The target is thioredoxin from Ligilactobacillus: MAKKTNEHAFAEDIKQAPLVVVDFFADWCGPCKMMAPVLEQLERDFSVKGYRGQVKFLSVDVEHHRKLAEDRNVMNLPTLMIFENGVAKEKVVGYRKYGDLKRYLKEKLAEC

The starting binder is a nanobody, numbered sequentially along its chain: EVQLVESGGGLVQAGGSLRLSCVASGIDISKYPMAWYRQPPGNERDWVATIFAVFKQYADSVKGRFTVSRDNAKNTLYLQMNSLEPEDTATYYCWDYKHKIWGQGTLVTVSS

Predicted starting complex, target first:
């Protein structure tokens, strides 16, 4: 669901919407697995007419993209990096419930 | 040939500390995720902790008490166990996610 990005595409990918959410994860990370369906539902929620084109979801597998995670100082999993208009604004560390993340992302999008 | 050899187990009183080692050969543990599992008497193996690069994950039952680490120069994985409880009694195994190899295990017994 979320587009996989990498070291080469990252700089362009984070500019593809006013709000970009990057999920740093690993397959052996239990909380990451729990958050995956949350992020999939949120991606669907923000694909509807009122939000279309405003929020993009990306993912980075840290096992295969260790340097990208290190360069961005991602030290814990899962971590969501929040980009507003191509600028890194926040990191959300740890599992978050769907309702909390939805409210959070709506607030962030209003700030764009 | 990949080999993992655990050591450092023994008898310790509740509240005590113990450091386990897992010496690896045939694999560079700095490049792959590695884990500790434990098998309580008469039970199945339970996941304890995983380490990859800077990322560490812990089972809820050991968070705050156990620390996984490694010494890349010695190709050795460690598990520092503090505030040990009788329920931590188990045979502890290291696990190589890449080759799916177990070590022989090291027994930890925590007495009241």
């Amino acid at each position: 669901m979320a587009k996989k990005t990498n070291e080469h595409a990252f700089a362009e990918d984070i500019k593809q919407a006013p709000l970009v959410v990057v999920d740093f994860f690993a397959d052996w990370c239990g909380p990451c697995k729990m958050m995956a369906p949350v992020l999939e539902q949120l991606e669907r929620d923000f694909s509807v007419k009122g939000y279309r084109g405003q929020v993009k979801f990306l993912s980075v597998d840290v096992e295969h993209h260790r340097k990208l995670a290190e360069d961005r100082n991602v030290m814990n999993l899962p971590t969501l990096m929040i980009f507003e208009n191509g600028v890194a604004k926040e990191k959300v560390v740890g599992y978050r419930k769907y309702g909390d993340l939805k409210r959070y992302l709506k607030e962030k999008l209003a700030e764009c | 040939e990949v080999q993992l050899v655990e050591s450092g187990g023994g008898l310790v009183q509740a509240g005590g500390s113990l450091r386990l080692s897992c010496v690896a050969s045939g694999i560079d543990i700095s490049k792959y995720p590695m884990a500790w599992y434990r098998q309580p008497p008469g039970n199945e193996r339970d996941w304890v902790a995983t380490i990859f690069a800077v990322f560490k994950q812990y089972a809820d039952s050991v968070k705050g008490r156990f620390t996984v680490s490694r010494d890349n120069a010695k190709n050795t994985l460690y598990l520092q166990m503090n505030s040990l409880e009788p329920e931590d009694t188990a045979t502890y195994y290291c696990w190589d996610y890449k080759h799916k190899i177990w070590g022989q295990g090291t027994l930890v017994t925590v007495s009241s």

All structures and binding changes here are computed by a model that evaluates predicted interfaces; none is measured.

## Step 1: P33V

The binder's P33, in CDR1, rests against the target's W28 and E63. With valine in its place, computed binding is essentially unchanged, and the starting design remains the baseline. V33 touches the same residues, so one compact nonpolar side chain seems to stand in for the other.

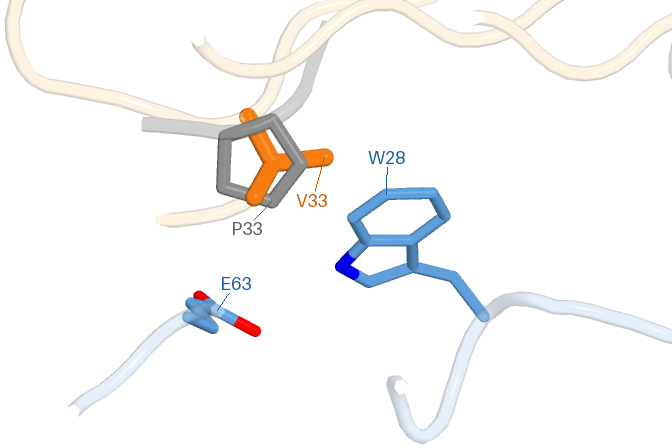
P33V beside the target's W28 and E63, with the old side chain gray, the new one orange and target residues blue. Dashes in these pictures mark polar contacts in a single prediction; the discussion ignores those that don't recur across predictions.

## Step 2: F52Y

F52, in the binder's CDR2, also lies against the target's W28 and E63, and tyrosine adds a hydroxyl to its ring. Computed binding goes down sharply, so phenylalanine stays. The model cannot place this variant reliably, which leaves no contacts to interpret. The ring tip may lack room or a polar partner for the hydroxyl.

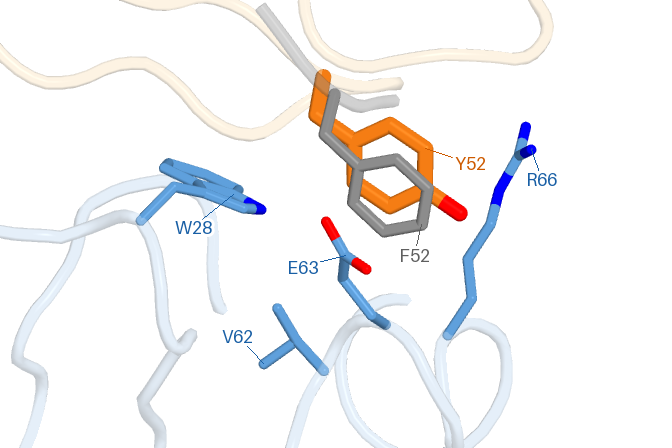
F52Y with the target's W28, V62, E63 and R66.

## Step 3: F55L

The binder's F55, also in CDR2, nestles among the target's loop residues V62, V74, M75, N76 and L77. Substituting leucine sends computed binding down, and the baseline stands. The position of the variant is uncertain, but leucine is still hydrophobic, which suggests that this largely nonpolar patch also needs the size or flat shape of the ring.

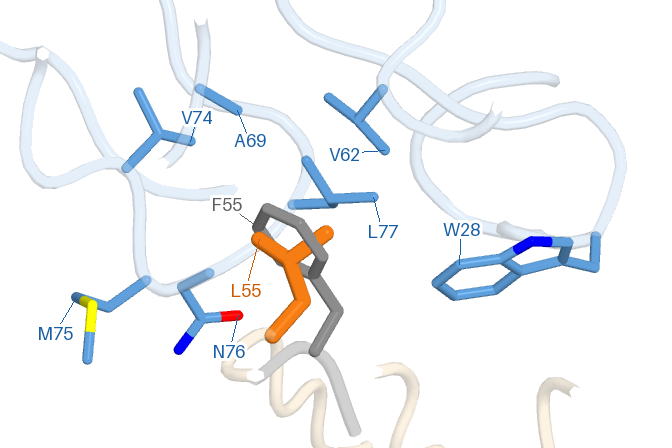
F55L amid target residues including V62, V74, M75 and L77.

## Step 4: Y97K

In CDR3, the binder's Y97 leans on the target's W28. With lysine there, computed binding goes up, and this design becomes the baseline.

K97 still reaches W28 and adds a salt bridge to the target's E63. Elsewhere, the binder's F55 gains contact with W28, while its Q57 loses a hydrogen bond to the backbone of the target's L77. Lysine probably suits the spot because its hydrocarbon stem can lie along the tryptophan while its charged tip meets the acid.

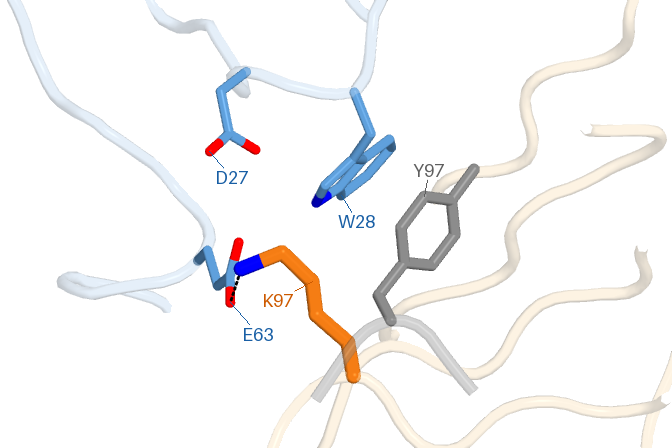
Y97K near the target's D27, W28 and E63.

## Step 5: F55I

The binder's F55 now touches the target's W28 as well as V62 and the stretch from V74 to L77. Changing it to isoleucine brings computed binding down, so the baseline is unchanged.

I55 holds on to V62, M75 and L77 but no longer reaches W28, V74 or N76. The binder's V54 also slips off M75, and its Q57 leaves W28, though it regains the hydrogen bond to L77. The shorter, branched side chain appears to underfill the site and loosen its neighbors.

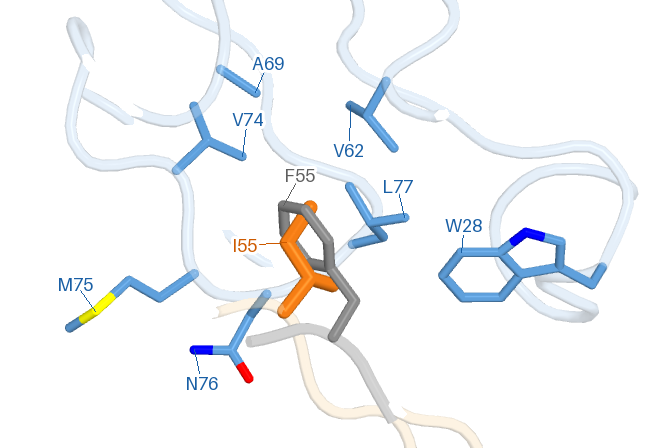
F55I with target residues including W28, V62, V74, M75, N76 and L77.

## Step 6: V54W

The binder's V54, in CDR2, touches only M75 of the target. On substitution with tryptophan, computed binding goes up, and the baseline now carries both W54 and K97.

W54 keeps M75, extends across R66, A69 and E70 on a target helix, and forms a hydrogen bond to the backbone of V74. The likely advantage is that the broad indole covers surface beyond valine's reach while also offering an NH donor.

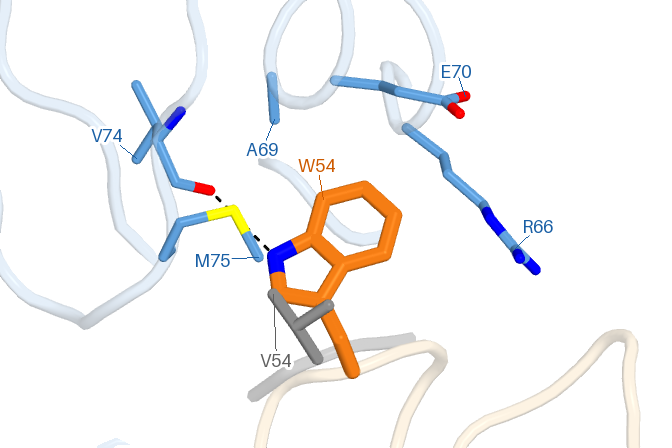
V54W alongside the target's R66, A69, E70, V74 and M75.

## Step 7: P33D

Aspartate replaces the binder's P33, which still sits against the target's W28 and E63. Computed binding goes down steeply, and proline is retained. No dependable arrangement of the complex emerges. A carboxylate here would presumably be repelled by E63 and be poorly hydrated beside the tryptophan ring.

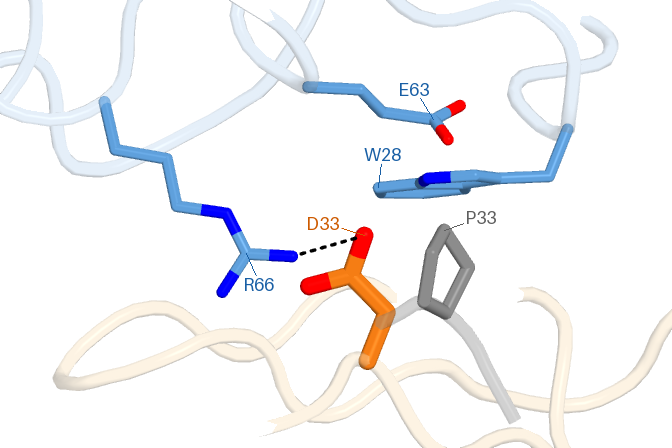
P33D near the target's W28, E63 and R66.

## Step 8: K97Q

In the current baseline, the binder's K97 forms salt bridges with both D27 and E63 of the target and brushes W28. With glutamine instead, computed binding goes down, so lysine stays.

Q97 makes no lasting contact with the target. The binder's F52 also loses a contact it had acquired with the target's R66, although Q57 recovers its hydrogen bond to L77. Glutamine is fairly long and polar but neutral, which points to charge as a large part of what lysine contributes.

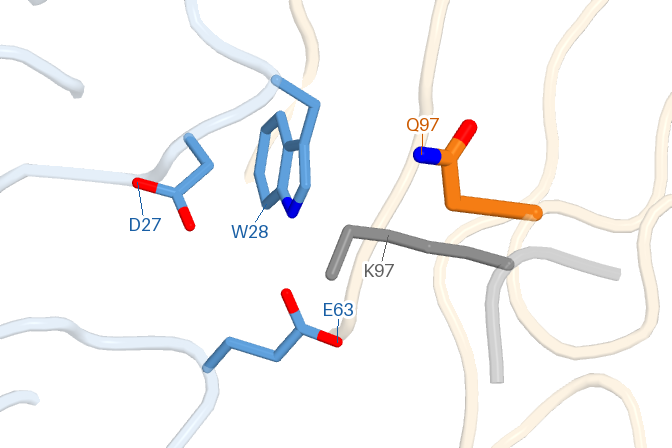
K97Q with the target's D27, W28 and E63.

## Step 9: F55I

Isoleucine is tried at binder position 55 again, now next to W54, replacing the ring that touches the target's W28, V62 and V74 through L77. Computed binding goes down by a wide margin, and F55 remains. This time the model finds no convincing placement. The neighboring tryptophan apparently cannot make up for the missing ring, though why the penalty is larger than in step 5 is unclear.

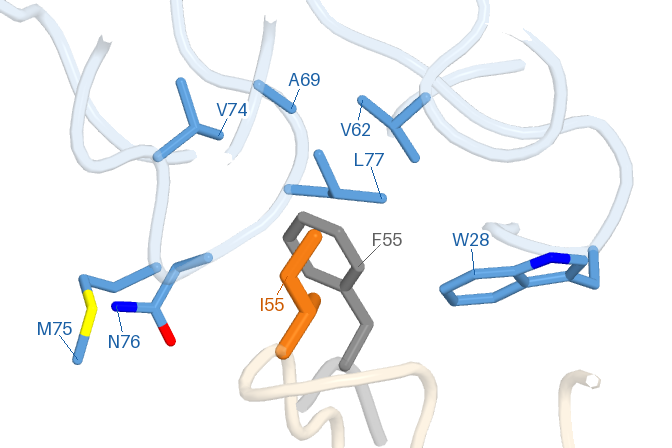
F55I among target residues including W28, V62, M75 and L77.

## Step 10: F55H

Histidine offers a different aromatic ring in place of the binder's F55, between the target's W28, V62 and V74 through L77. Computed binding again goes down sharply, leaving the baseline as it is. The variant's docking is too uncertain to read contacts from. Imidazole is smaller and much more polar than a phenyl ring, so flatness alone is probably not enough here.

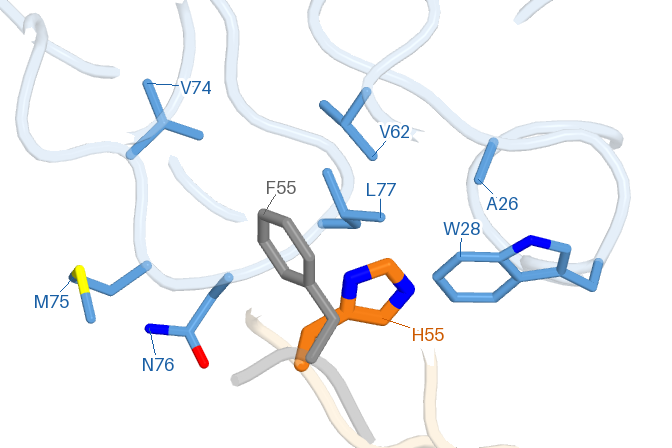
F55H, laid onto the earlier design's pose, with target residues including W28, V62, M75 and L77.

## Step 11: F52V

The binder's F52, which now contacts the target's W28, E63 and R66, is shortened to valine. The result is a large drop in computed binding, and the substitution is discarded. There is no trustworthy model of this complex, but valine would plausibly leave a gap beside W28. Since tyrosine also fared badly, the site seems closely matched to phenylalanine.

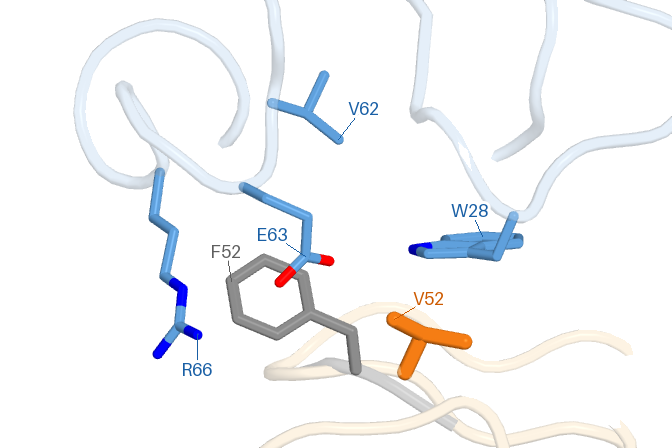
F52V beside the target's W28, V62, E63 and R66.

## Step 12: W54D

The binder's W54 spans the target's R66, A69, E70 and M75 and hydrogen-bonds to the V74 backbone. With aspartate there, computed binding goes down heavily, so tryptophan is kept. The model leaves the binding geometry unresolved. Aspartate could in principle pair with R66, but it would give up the broad ring and its donor and bring negative charge near E70.

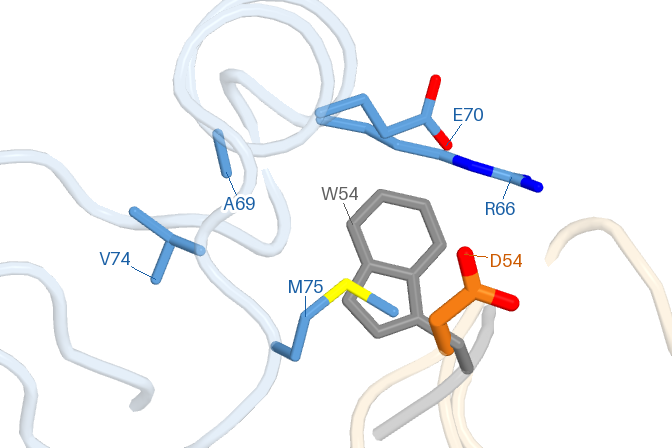
W54D with the target's R66, A69, E70, V74 and M75.

## Step 13: P33V

Valine is tried once more for the binder's P33, against the target's W28 and E63, now with W54 and K97 present. Computed binding goes up, and V33 joins the baseline.

V33 touches the same residues as proline, and the only other difference is that the binder's K97 no longer touches W28, so the contacts do not explain the gain. The same substitution was neutral in step 1, suggesting that its value depends on the rest of the interface.

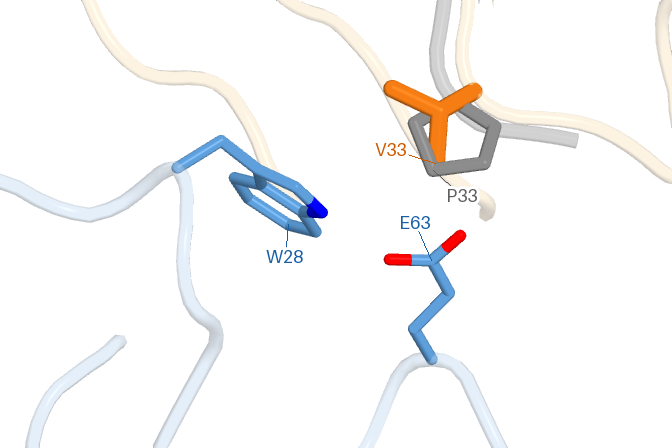
P33V next to the target's W28 and E63.

## Step 14: F55S

Serine replaces the binder's F55, still seated among the target's W28, V62 and V74 through L77. Computed binding goes down a long way, and the baseline holds.

S55 touches only W28. The binder's W54 now rests against V74 but loses its hydrogen bond to that backbone, and K97 returns to W28. A small polar side chain leaves the nonpolar patch uncovered, and the altered hydrogen bonding hints that F55 also helps position W54.

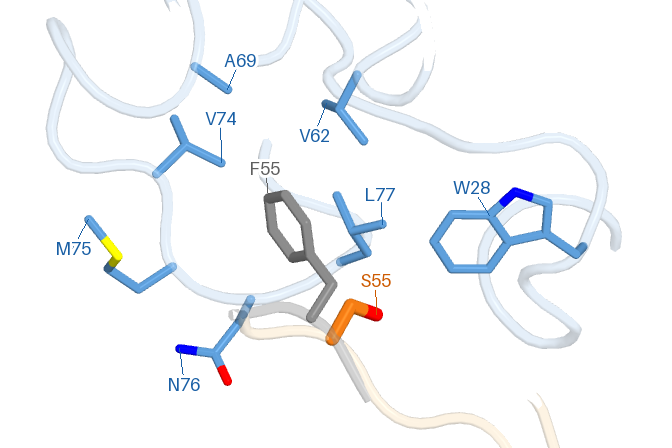
F55S with target residues including W28, V62, V74, M75 and L77.

## Step 15: T50G

The binder's T50, in CDR2, sits against the target's W28, and glycine removes its side chain altogether. Computed binding goes down, so threonine stays. G50 only grazes W28. The loss probably reflects thinner packing around the tryptophan, though added backbone flexibility could contribute.

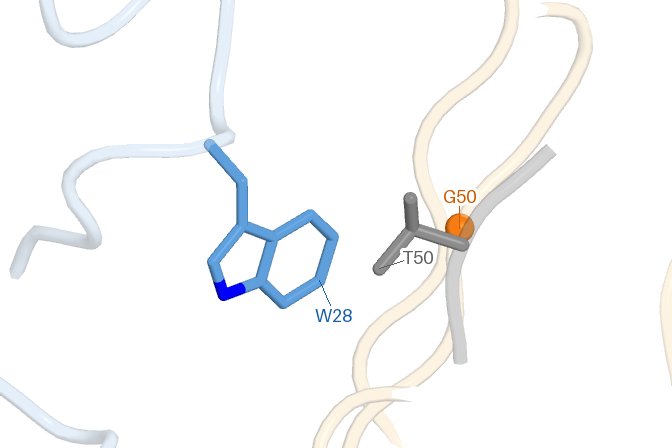
T50G beside the target's W28.

## Step 16: K97S

The binder's K97, whose contacts are now the salt bridges to the target's D27 and E63, is changed to serine. Computed binding goes down sharply, and lysine is retained.

S97 has no persistent partner on the target, and the binder's F52 again loses R66. As with glutamine, the charge is gone, and serine is also much shorter, which may account for the larger drop.

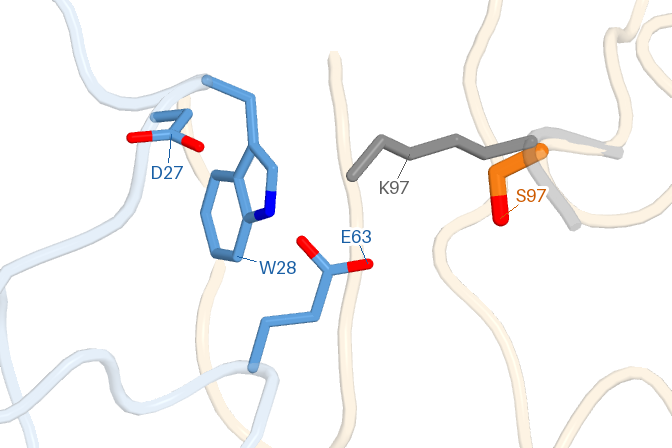
K97S near the target's D27, W28 and E63.

## What this target wants

The best design is the baseline from step 13, combining P33V, V54W and Y97K: EVQLVESGGGLVQAGGSLRLSCVASGIDISKYVMAWYRQPPGNERDWVATIFAWFKQYADSVKGRFTVSRDNAKNTLYLQMNSLEPEDTATYYCWDKKHKIWGQGTLVTVSS

Its computed binding is far above that of the starting nanobody, and the model is confident in its interface.

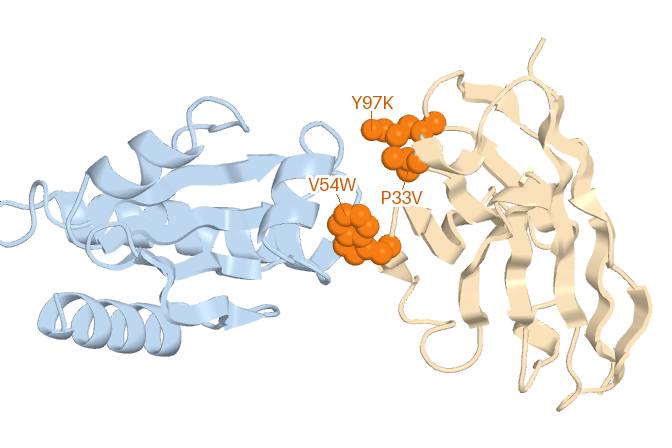
The whole final complex, with the target pale blue, the binder pale orange and the side chains that differ from the start as orange spheres.

The predictions favor close packing around the target's W28, supplied by the binder's V33, T50, F52, F55 and Q57. Position 33 suits a compact nonpolar residue, with valine ahead of proline only once W54 and K97 are present, and position 50 does better with threonine than with no side chain. Phenylalanine is preferred over every alternative tried at 52 and 55, with F55 covering the target's V62 and V74 through L77.

Beside that core, the predictions favor a large aromatic donor at binder position 54, reaching the target's helix and the V74 backbone, and a long, positively charged side chain at 97, pairing with D27 and E63. The binder's S30 and A53 also contact the target's R66, and the framework residue R70 puts a like charge near it, but none of these was varied.

The changes to avoid, on these predictions, are aspartate at 33 or 54, a smaller side chain or added hydroxyl at 52, a smaller or more polar residue at 55, glycine at 50 and loss of the charge at 97.